# Tuning a minibinder against a GGDEF domain-containing protein

The target is a GGDEF domain-containing protein from Burkholderiales.

Target sequence: MPSIQEAVRRLWQPRKSLFWLALGFNALSSFMVGFIHVNDPPTGIRLVVSLFALTNSLIGWWLTVRLWRESGPKSST

Starting binder: SPEEKAAYKARVRKNAAELEKQISILNELFRKAFKAPELSKEDKKEIREFKRIFEKGTKLFFKAVAADLA

The predicted pose of the binder on its target:
Amino acid sequence: MPSIQEAVRRLWQPRKSLFWLALGFNALSSFMVGFIHVNDPPTGIRLVVSLFALTNSLIGWWLTVRLWRESGPKSST
Amino acid sequence: SPEEKAAYKARVRKNAAELEKQISILNELFRKAFKAPELSKEDKKEIREFKRIFEKGTKLFFKAVAADLA
């Protein structure tokens, strides 16, 4: 399992637009989770914010996986 | 209590404004991605779909926040 430092170095591709999109979506998802914890909103708004955070996290994760695959020298078999 | 309700609304307004800044940054990143020469037409199509999903979520988020603050 790669260290956190090794993973950061492999994923650190600031020349690619996908890198910034991945970072943006993951950061936004984290702030939305923080919104829930800080504000403790009613159930209705909690569900909307949670679903939005989840959606942003899935997009961020998908883009992160793409960056990981594109940074590797060969595919794994 | 009225004080707790007012404090809650103030926190929500502050944090929603911060999230709006993050959303604005992400919208700028989308604009740059659509102009990026390293992305294929297929990549830009995928990013456009992510943008559409993101825009729908953003609208629902702010609609829900506005109802909560009313």
């Amino acid at each position: 399992m790669p260290s956190i430092q090794e993973a950061v170095r492999r994923l650190w591709q600031p020349r690619k637009s996908l890198f910034w999109l991945a970072l943006g979506f993951n950061a936004l998802s984290s702030f939305m989770v923080g919104f829930i914890h800080v504000n403790d909103p009613p159930t209705g708004i909690r569900l909307v914010v949670s679903l939005f955070a989840l959606t942003n996290s899935l997009i961020g994760w998908w883009l992160t996986v793409r960056l990981w695959r594109e940074s590797g020298p060969k595919s794994s078999t | 209590s009225p004080e707790e309700k007012a404090a809650y609304k103030a926190r929500v307004r502050k944090n929603a404004a911060e999230l709006e800044k993050q959303i604005s940054i992400l919208n700028e990143l989308f604009r740059k991605a659509f102009k990026a020469p390293e992305l294929s037409k297929e990549d830009k199509k995928e990013i456009r779909e992510f943008k559409r999903i993101f825009e729908k979520g953003t609208k629902l988020f702010f609609k829900a926040v506005a109802a909560d603050l009313a």

All structures and shifts in binding described here are computed predictions, unconfirmed by measurement.

## 1. Binder positions 32 and 36

The mutant changing lysine 32 to histidine and alanine 36 to valine is predicted to lose affinity. Both positions only graze target Ser17, before and after. Binder Leu19 loses contact with target Met32, but nothing local explains the decline. The starting design remains the baseline.

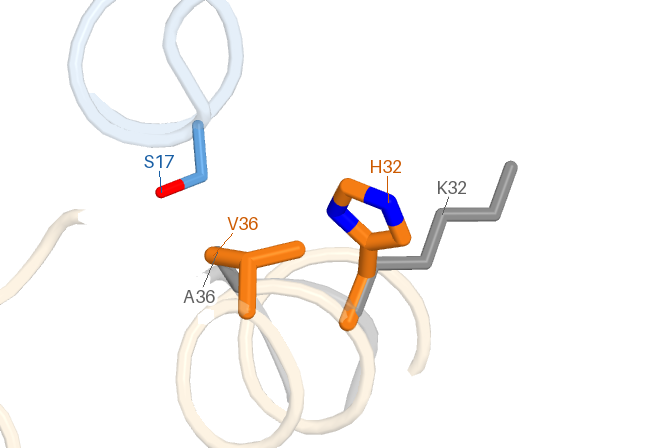
Lysine 32 to histidine and alanine 36 to valine near target Ser17, with old side chains gray, new ones orange and target residues blue. Dashes in these pictures mark polar contacts in a single prediction; the text follows the consensus of the predictions, so the two can differ.

## 2. Binder positions 15 and 47

With asparagine 15 changed to tyrosine and isoleucine 47 to leucine, predicted binding is enhanced. Asn15 lies against target Phe35 and hydrogen-bonds to target Asn39. The larger tyrosine instead covers the target's Phe31, Gly34, Phe35 and Val38, hydrogen-bonding to the backbone of both phenylalanines. Leu47 keeps isoleucine's partners, target Leu18 and Leu21. Neither change can be credited alone, and both enter the baseline.

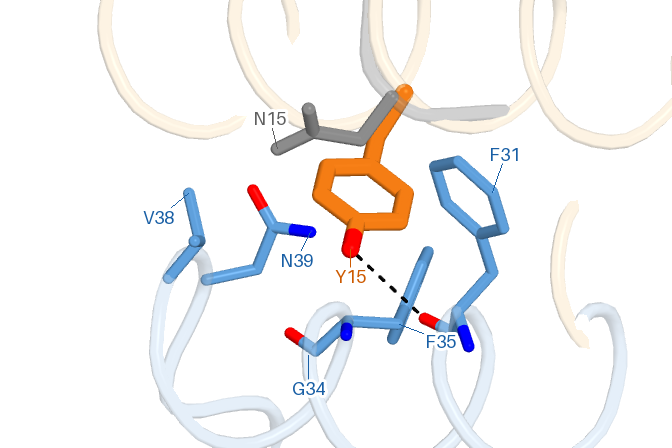
Asparagine 15 to tyrosine among target Phe31, Gly34, Phe35, Val38 and Asn39.

## 3. Binder position 8

Given tyrosine 8 to asparagine, the mutant is expected to fall short of the baseline. The ring rests on target Asn39 and Pro41, whereas the short amide hardly reaches Asn39. Binder Tyr15 also loses its hydrogen bond to target Phe35. Position 8 probably needs the ring's reach.

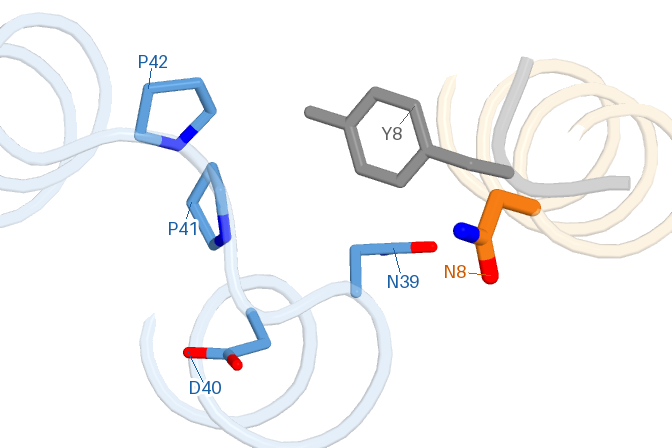
Tyrosine 8 to asparagine beside target Asn39, Asp40, Pro41 and Pro42.

## 4. Binder position 38

Bearing glutamate 38 to leucine, the binder is modelled to bind less strongly. This loop glutamate brushes target Ser17, while leucine finds no lasting partner. Binder Leu39 and Leu47 both let go of target Leu18, and Leu47 also leaves target Leu21, suggesting that the loop helps position its hydrophobic neighbours.

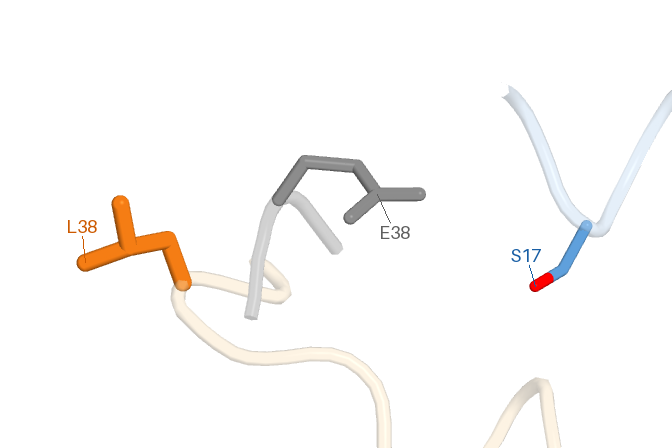
Glutamate 38 to leucine near target Ser17.

## 5. Binder positions 29 and 54

With leucine 29 to glycine and phenylalanine 54 to tyrosine included, the binder is predicted to underperform the baseline. Leu29 covers target Trp20 and Leu21, but glycine only skims Leu21. Tyr54 retains target Phe25 and Leu28 and loses Phe52. Glycine may loosen the helix, and a hydroxyl may suit the greasy patch poorly, but these effects cannot be separated here.

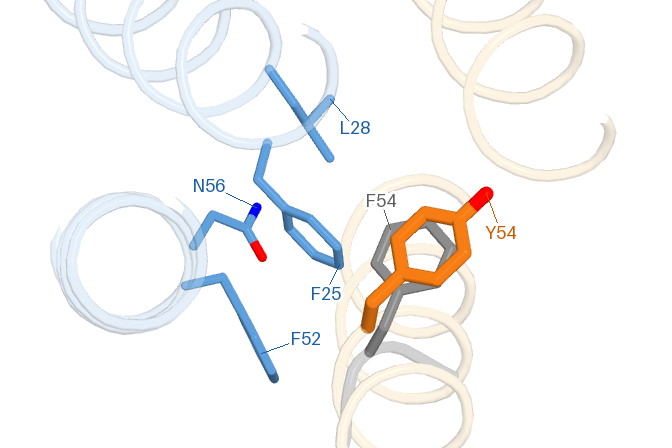
Phenylalanine 54 to tyrosine among target Phe25, Leu28, Phe52 and Asn56.

## 6. Binder position 15

After tyrosine 15 to valine, computed binding deteriorates. Valine still meets target Phe31 and Phe35, but gives up Gly34, Val38 and the hydrogen bonds to the target backbone. Its purely hydrocarbon side chain cannot replace those bonds, which may account for the loss.

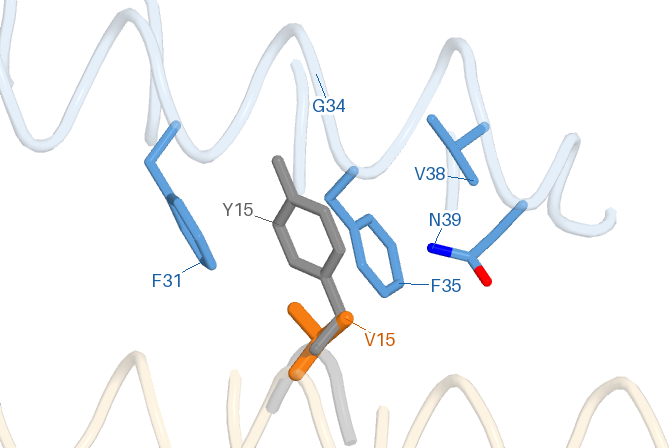
Tyrosine 15 to valine among target Phe31, Gly34, Phe35 and Val38.

## 7. Binder position 33

The alanine 33 to glutamine mutant is predicted to lose affinity. Alanine scarcely meets target Ser17 and Leu21. Glutamine hydrogen-bonds to target Ser17 and the Leu18 backbone, and presses against Leu18 and Leu21. However, binder Leu39 and Leu47 lose their hold on those same leucines. The new contacts seem to displace more valuable ones.

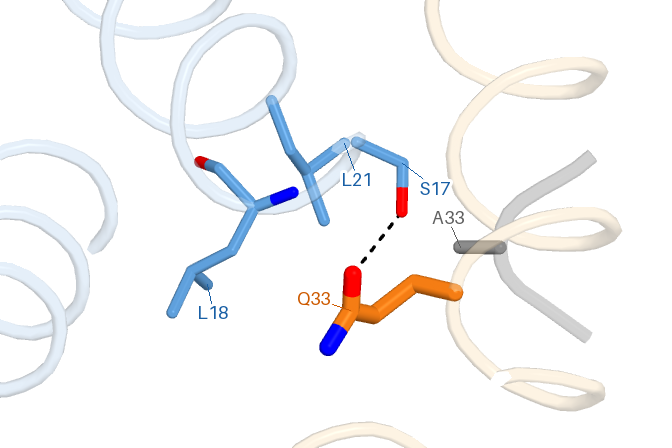
Alanine 33 to glutamine beside target Ser17, Leu18 and Leu21.

## 8. Binder position 65

With valine 65 changed to isoleucine, predicted binding is roughly maintained. Valine lies at the fringe of target Phe35 and Ile45, and isoleucine settles against Phe35. Binder Leu26 gains target Leu28 while binder Leu19 loses target Met32, perhaps an even trade. The baseline keeps valine.

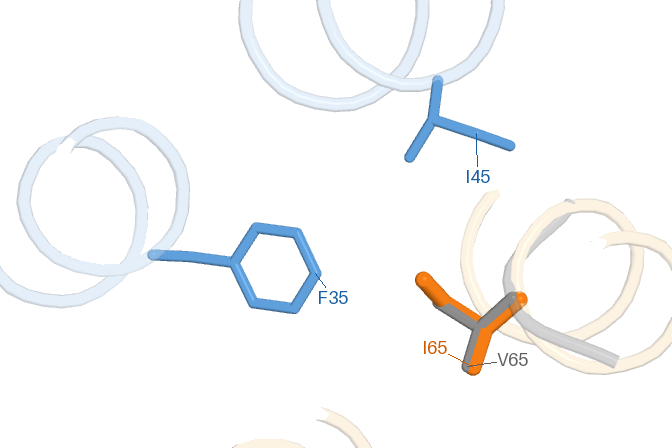
Valine 65 to isoleucine near target Phe35 and Ile45.

## 9. Binder position 57

Given glycine 57 to leucine, the mutant is expected to surpass the baseline. Glycine offers target Phe52 almost nothing, whereas leucine nestles against target Leu51, Phe52 and Thr55. It probably fills a vacant, largely hydrophobic space, and may also steady the binder's second helix. Leu57 joins the baseline.

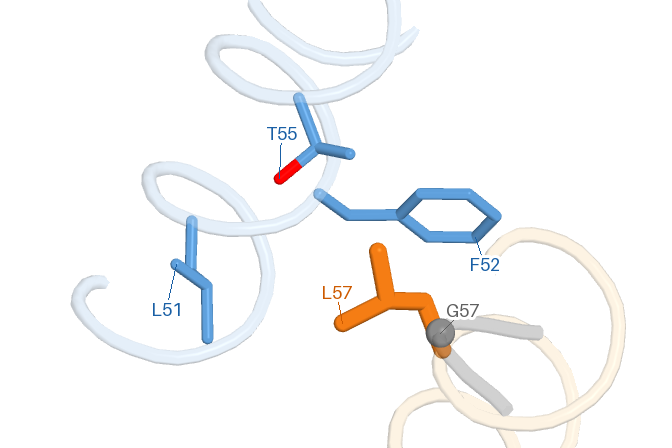
Glycine 57 to leucine against target Leu51, Phe52 and Thr55.

## 10. Binder position 15

Bearing tyrosine 15 to glutamine, the binder is modelled to bind less strongly. Glutamine keeps target Phe35 and Val38 but loses Phe31, Gly34 and the backbone hydrogen bonds. Polarity alone seems insufficient when the side chain finds no bonding partner.

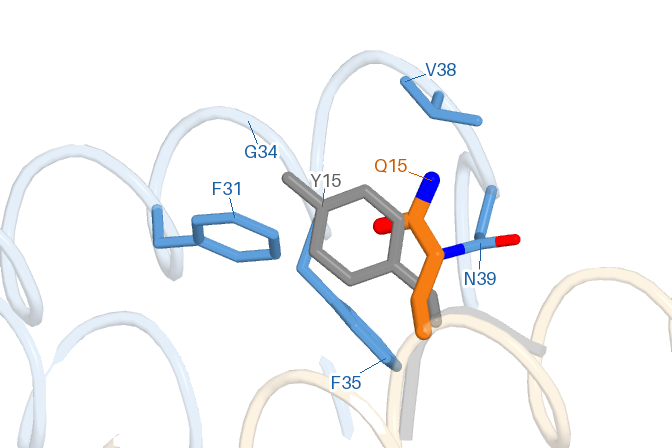
Tyrosine 15 to glutamine among target Phe31, Gly34, Phe35 and Val38.

## 11. Binder position 26

With leucine 26 to aspartate included, the binder is predicted to trail the baseline. Leucine spans target Gly24 and Phe25, while aspartate reaches only Gly24. Placing a charge against this nonpolar surface probably costs hydration without supplying a partner in return.

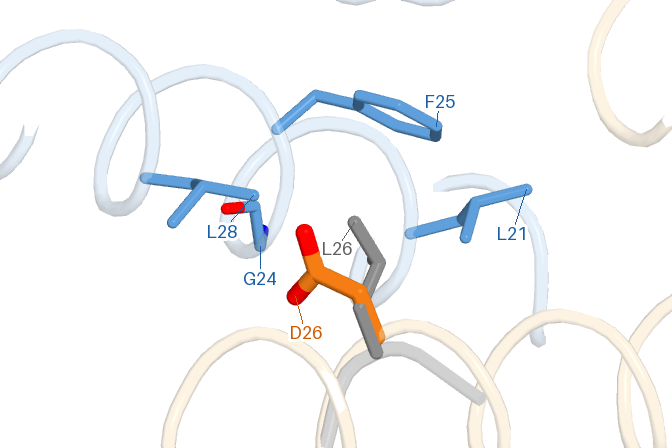
Leucine 26 to aspartate among target Leu21, Gly24, Phe25 and Leu28.

## 12. Binder position 29

After leucine 29 to valine, computed binding remains comparable. Both side chains sit against target Trp20 and Leu21, so a smaller hydrophobic residue appears sufficient. The baseline retains leucine.

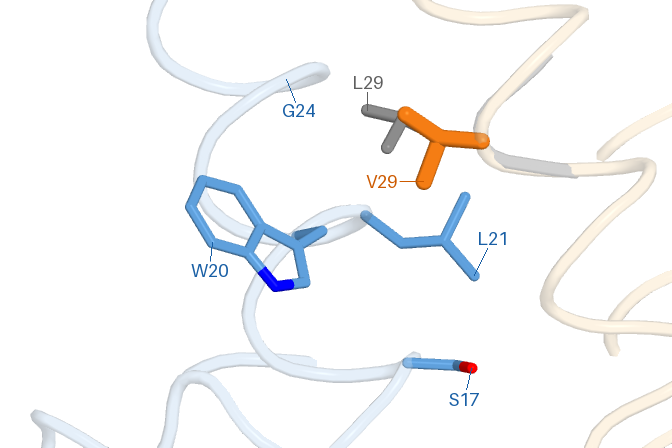
Leucine 29 to valine beside target Trp20 and Leu21.

## 13. Binder positions 29 and 33

The mutant combining leucine 29 to valine with alanine 33 to aspartate is predicted to lose affinity. Val29 again holds target Trp20 and Leu21 and is neutral alone, which points to aspartate. Asp33 leans on target Ser17, while binder Glu38 loses its hydrogen bond to that serine's backbone and binder Leu47 loses target Leu18. Like glutamine, aspartate may crowd its neighbours.

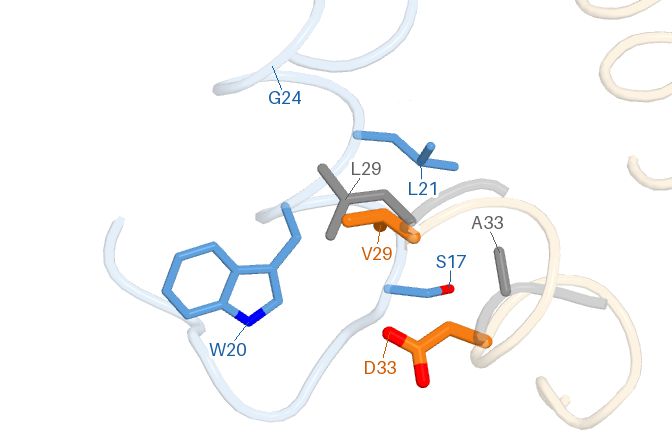
Leucine 29 to valine and alanine 33 to aspartate near target Ser17, Trp20 and Leu21.

## 14. Binder position 15

With tyrosine 15 changed to threonine, predicted binding is enhanced. Threonine trades the ring's broad coverage and backbone bonds for contact with target Phe35 and a hydrogen bond to target Asn39. Valine and glutamine form no hydrogen bond to the target here, so having one may matter. Yet the contacts do not explain why threonine beats tyrosine, especially as the original asparagine has the same partners as threonine. Thr15 enters the baseline.

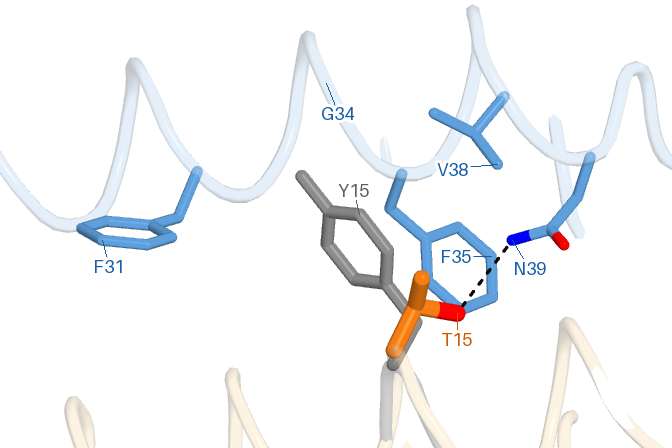
Tyrosine 15 to threonine among target Phe31, Phe35, Val38 and Asn39.

## 15. Binder position 43

Given aspartate 43 to glutamate, the mutant is expected to roughly equal the baseline. Either acid forms a salt bridge with target Arg66. The longer one approaches the like-charged target Glu70, and binder Glu46 loses target Trp62, with little apparent net cost. Aspartate stays.

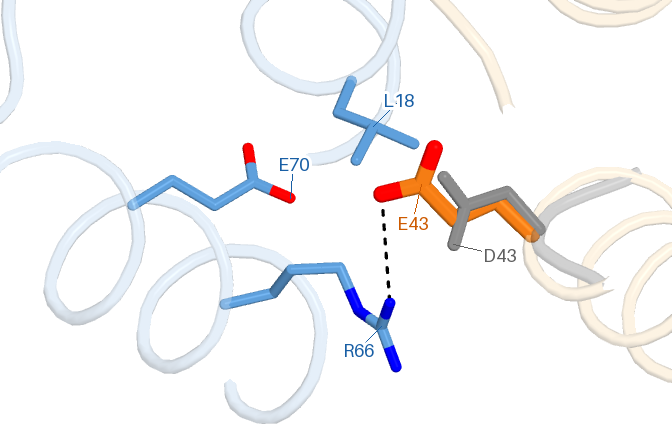
Aspartate 43 to glutamate near target Leu18, Arg66 and Glu70.

## 16. Binder position 26

Bearing leucine 26 to isoleucine, the binder is modelled to bind about as strongly. Isoleucine preserves contact with target Gly24 and Phe25 and adds Leu28. Hydrophobic character seems to matter more here than branching. Leucine stays.

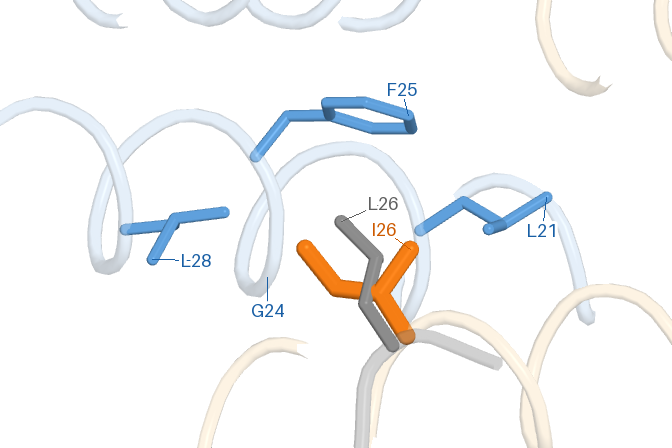
Leucine 26 to isoleucine among target Gly24, Phe25 and Leu28.

## 17. Binder positions 15 and 26

With threonine 15 to glutamine and leucine 26 to aspartate included, the binder is predicted to fall far below the baseline. Gln15 touches target Phe35 and Val38 but lacks the bond to Asn39, and Asp26 again loses target Phe25. Each residue is unfavourable alone in an earlier baseline, so their penalties plausibly accumulate.

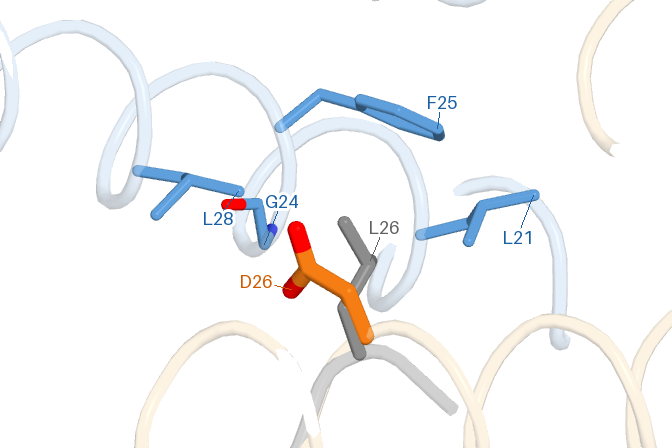
Leucine 26 to aspartate beside target Leu21, Gly24, Phe25 and Leu28.

## 18. Binder positions 57 and 68

After leucine 57 to valine and aspartate 68 to tryptophan, computed binding deteriorates. Val57 keeps target Phe52 but loses Leu51 and Thr55. Position 68 expands from target Ile45 alone to include Phe35, Pro41 and Pro42. Shortening residue 57 may outweigh that gain, although tryptophan could carry its own cost. Neither change is kept.

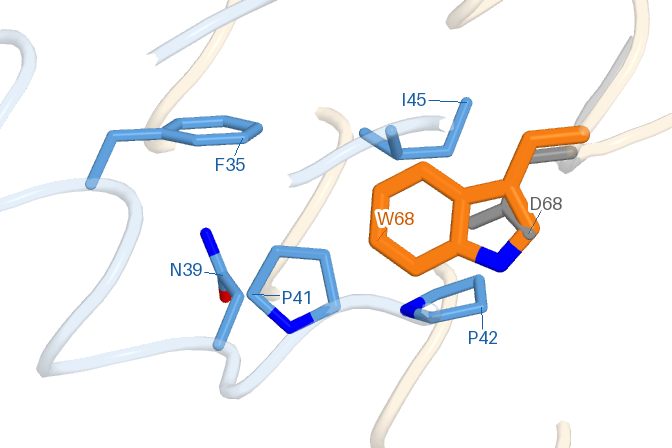
Aspartate 68 to tryptophan among target Phe35, Pro41, Pro42 and Ile45.

## What the target wants from a binder

The best design is mutant 14, carrying asparagine 15 to threonine, isoleucine 47 to leucine and glycine 57 to leucine. It is predicted to bind far better than the start, with a confidently modelled interface.

Final binder: SPEEKAAYKARVRKTAAELEKQISILNELFRKAFKAPELSKEDKKELREFKRIFEKLTKLFFKAVAADLA

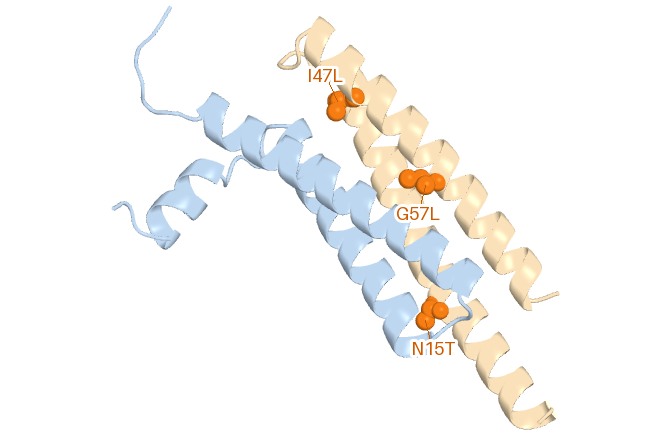
The final complex, with the target pale blue, the binder pale orange and side chains that differ from the start as orange spheres.

The predictions favor a hydrophobic face spanning both binder helices. On the first, Leu19, Ile23, Leu26, Leu29 and Phe30 cover the target from Trp20 to Phe35, with isoleucine tolerated at 26 and valine at 29. On the second, Leu47 holds target Leu18 and Leu21, Phe50 meets target Ile59 and Trp62, and Phe54, Leu57 and Phe61 surround target Phe52.

Around this face, they favor tyrosine's reach at binder position 8, threonine at 15 bonding to target Asn39, a small residue at 33 and glutamate at 38. Acids at 43 and 46 pair with target Arg66.

They disfavor aspartate at 26, valine or glutamine at 15, and changes that pull binder Leu39 or Leu47 off the target, even when the new side chain makes extra contacts of its own.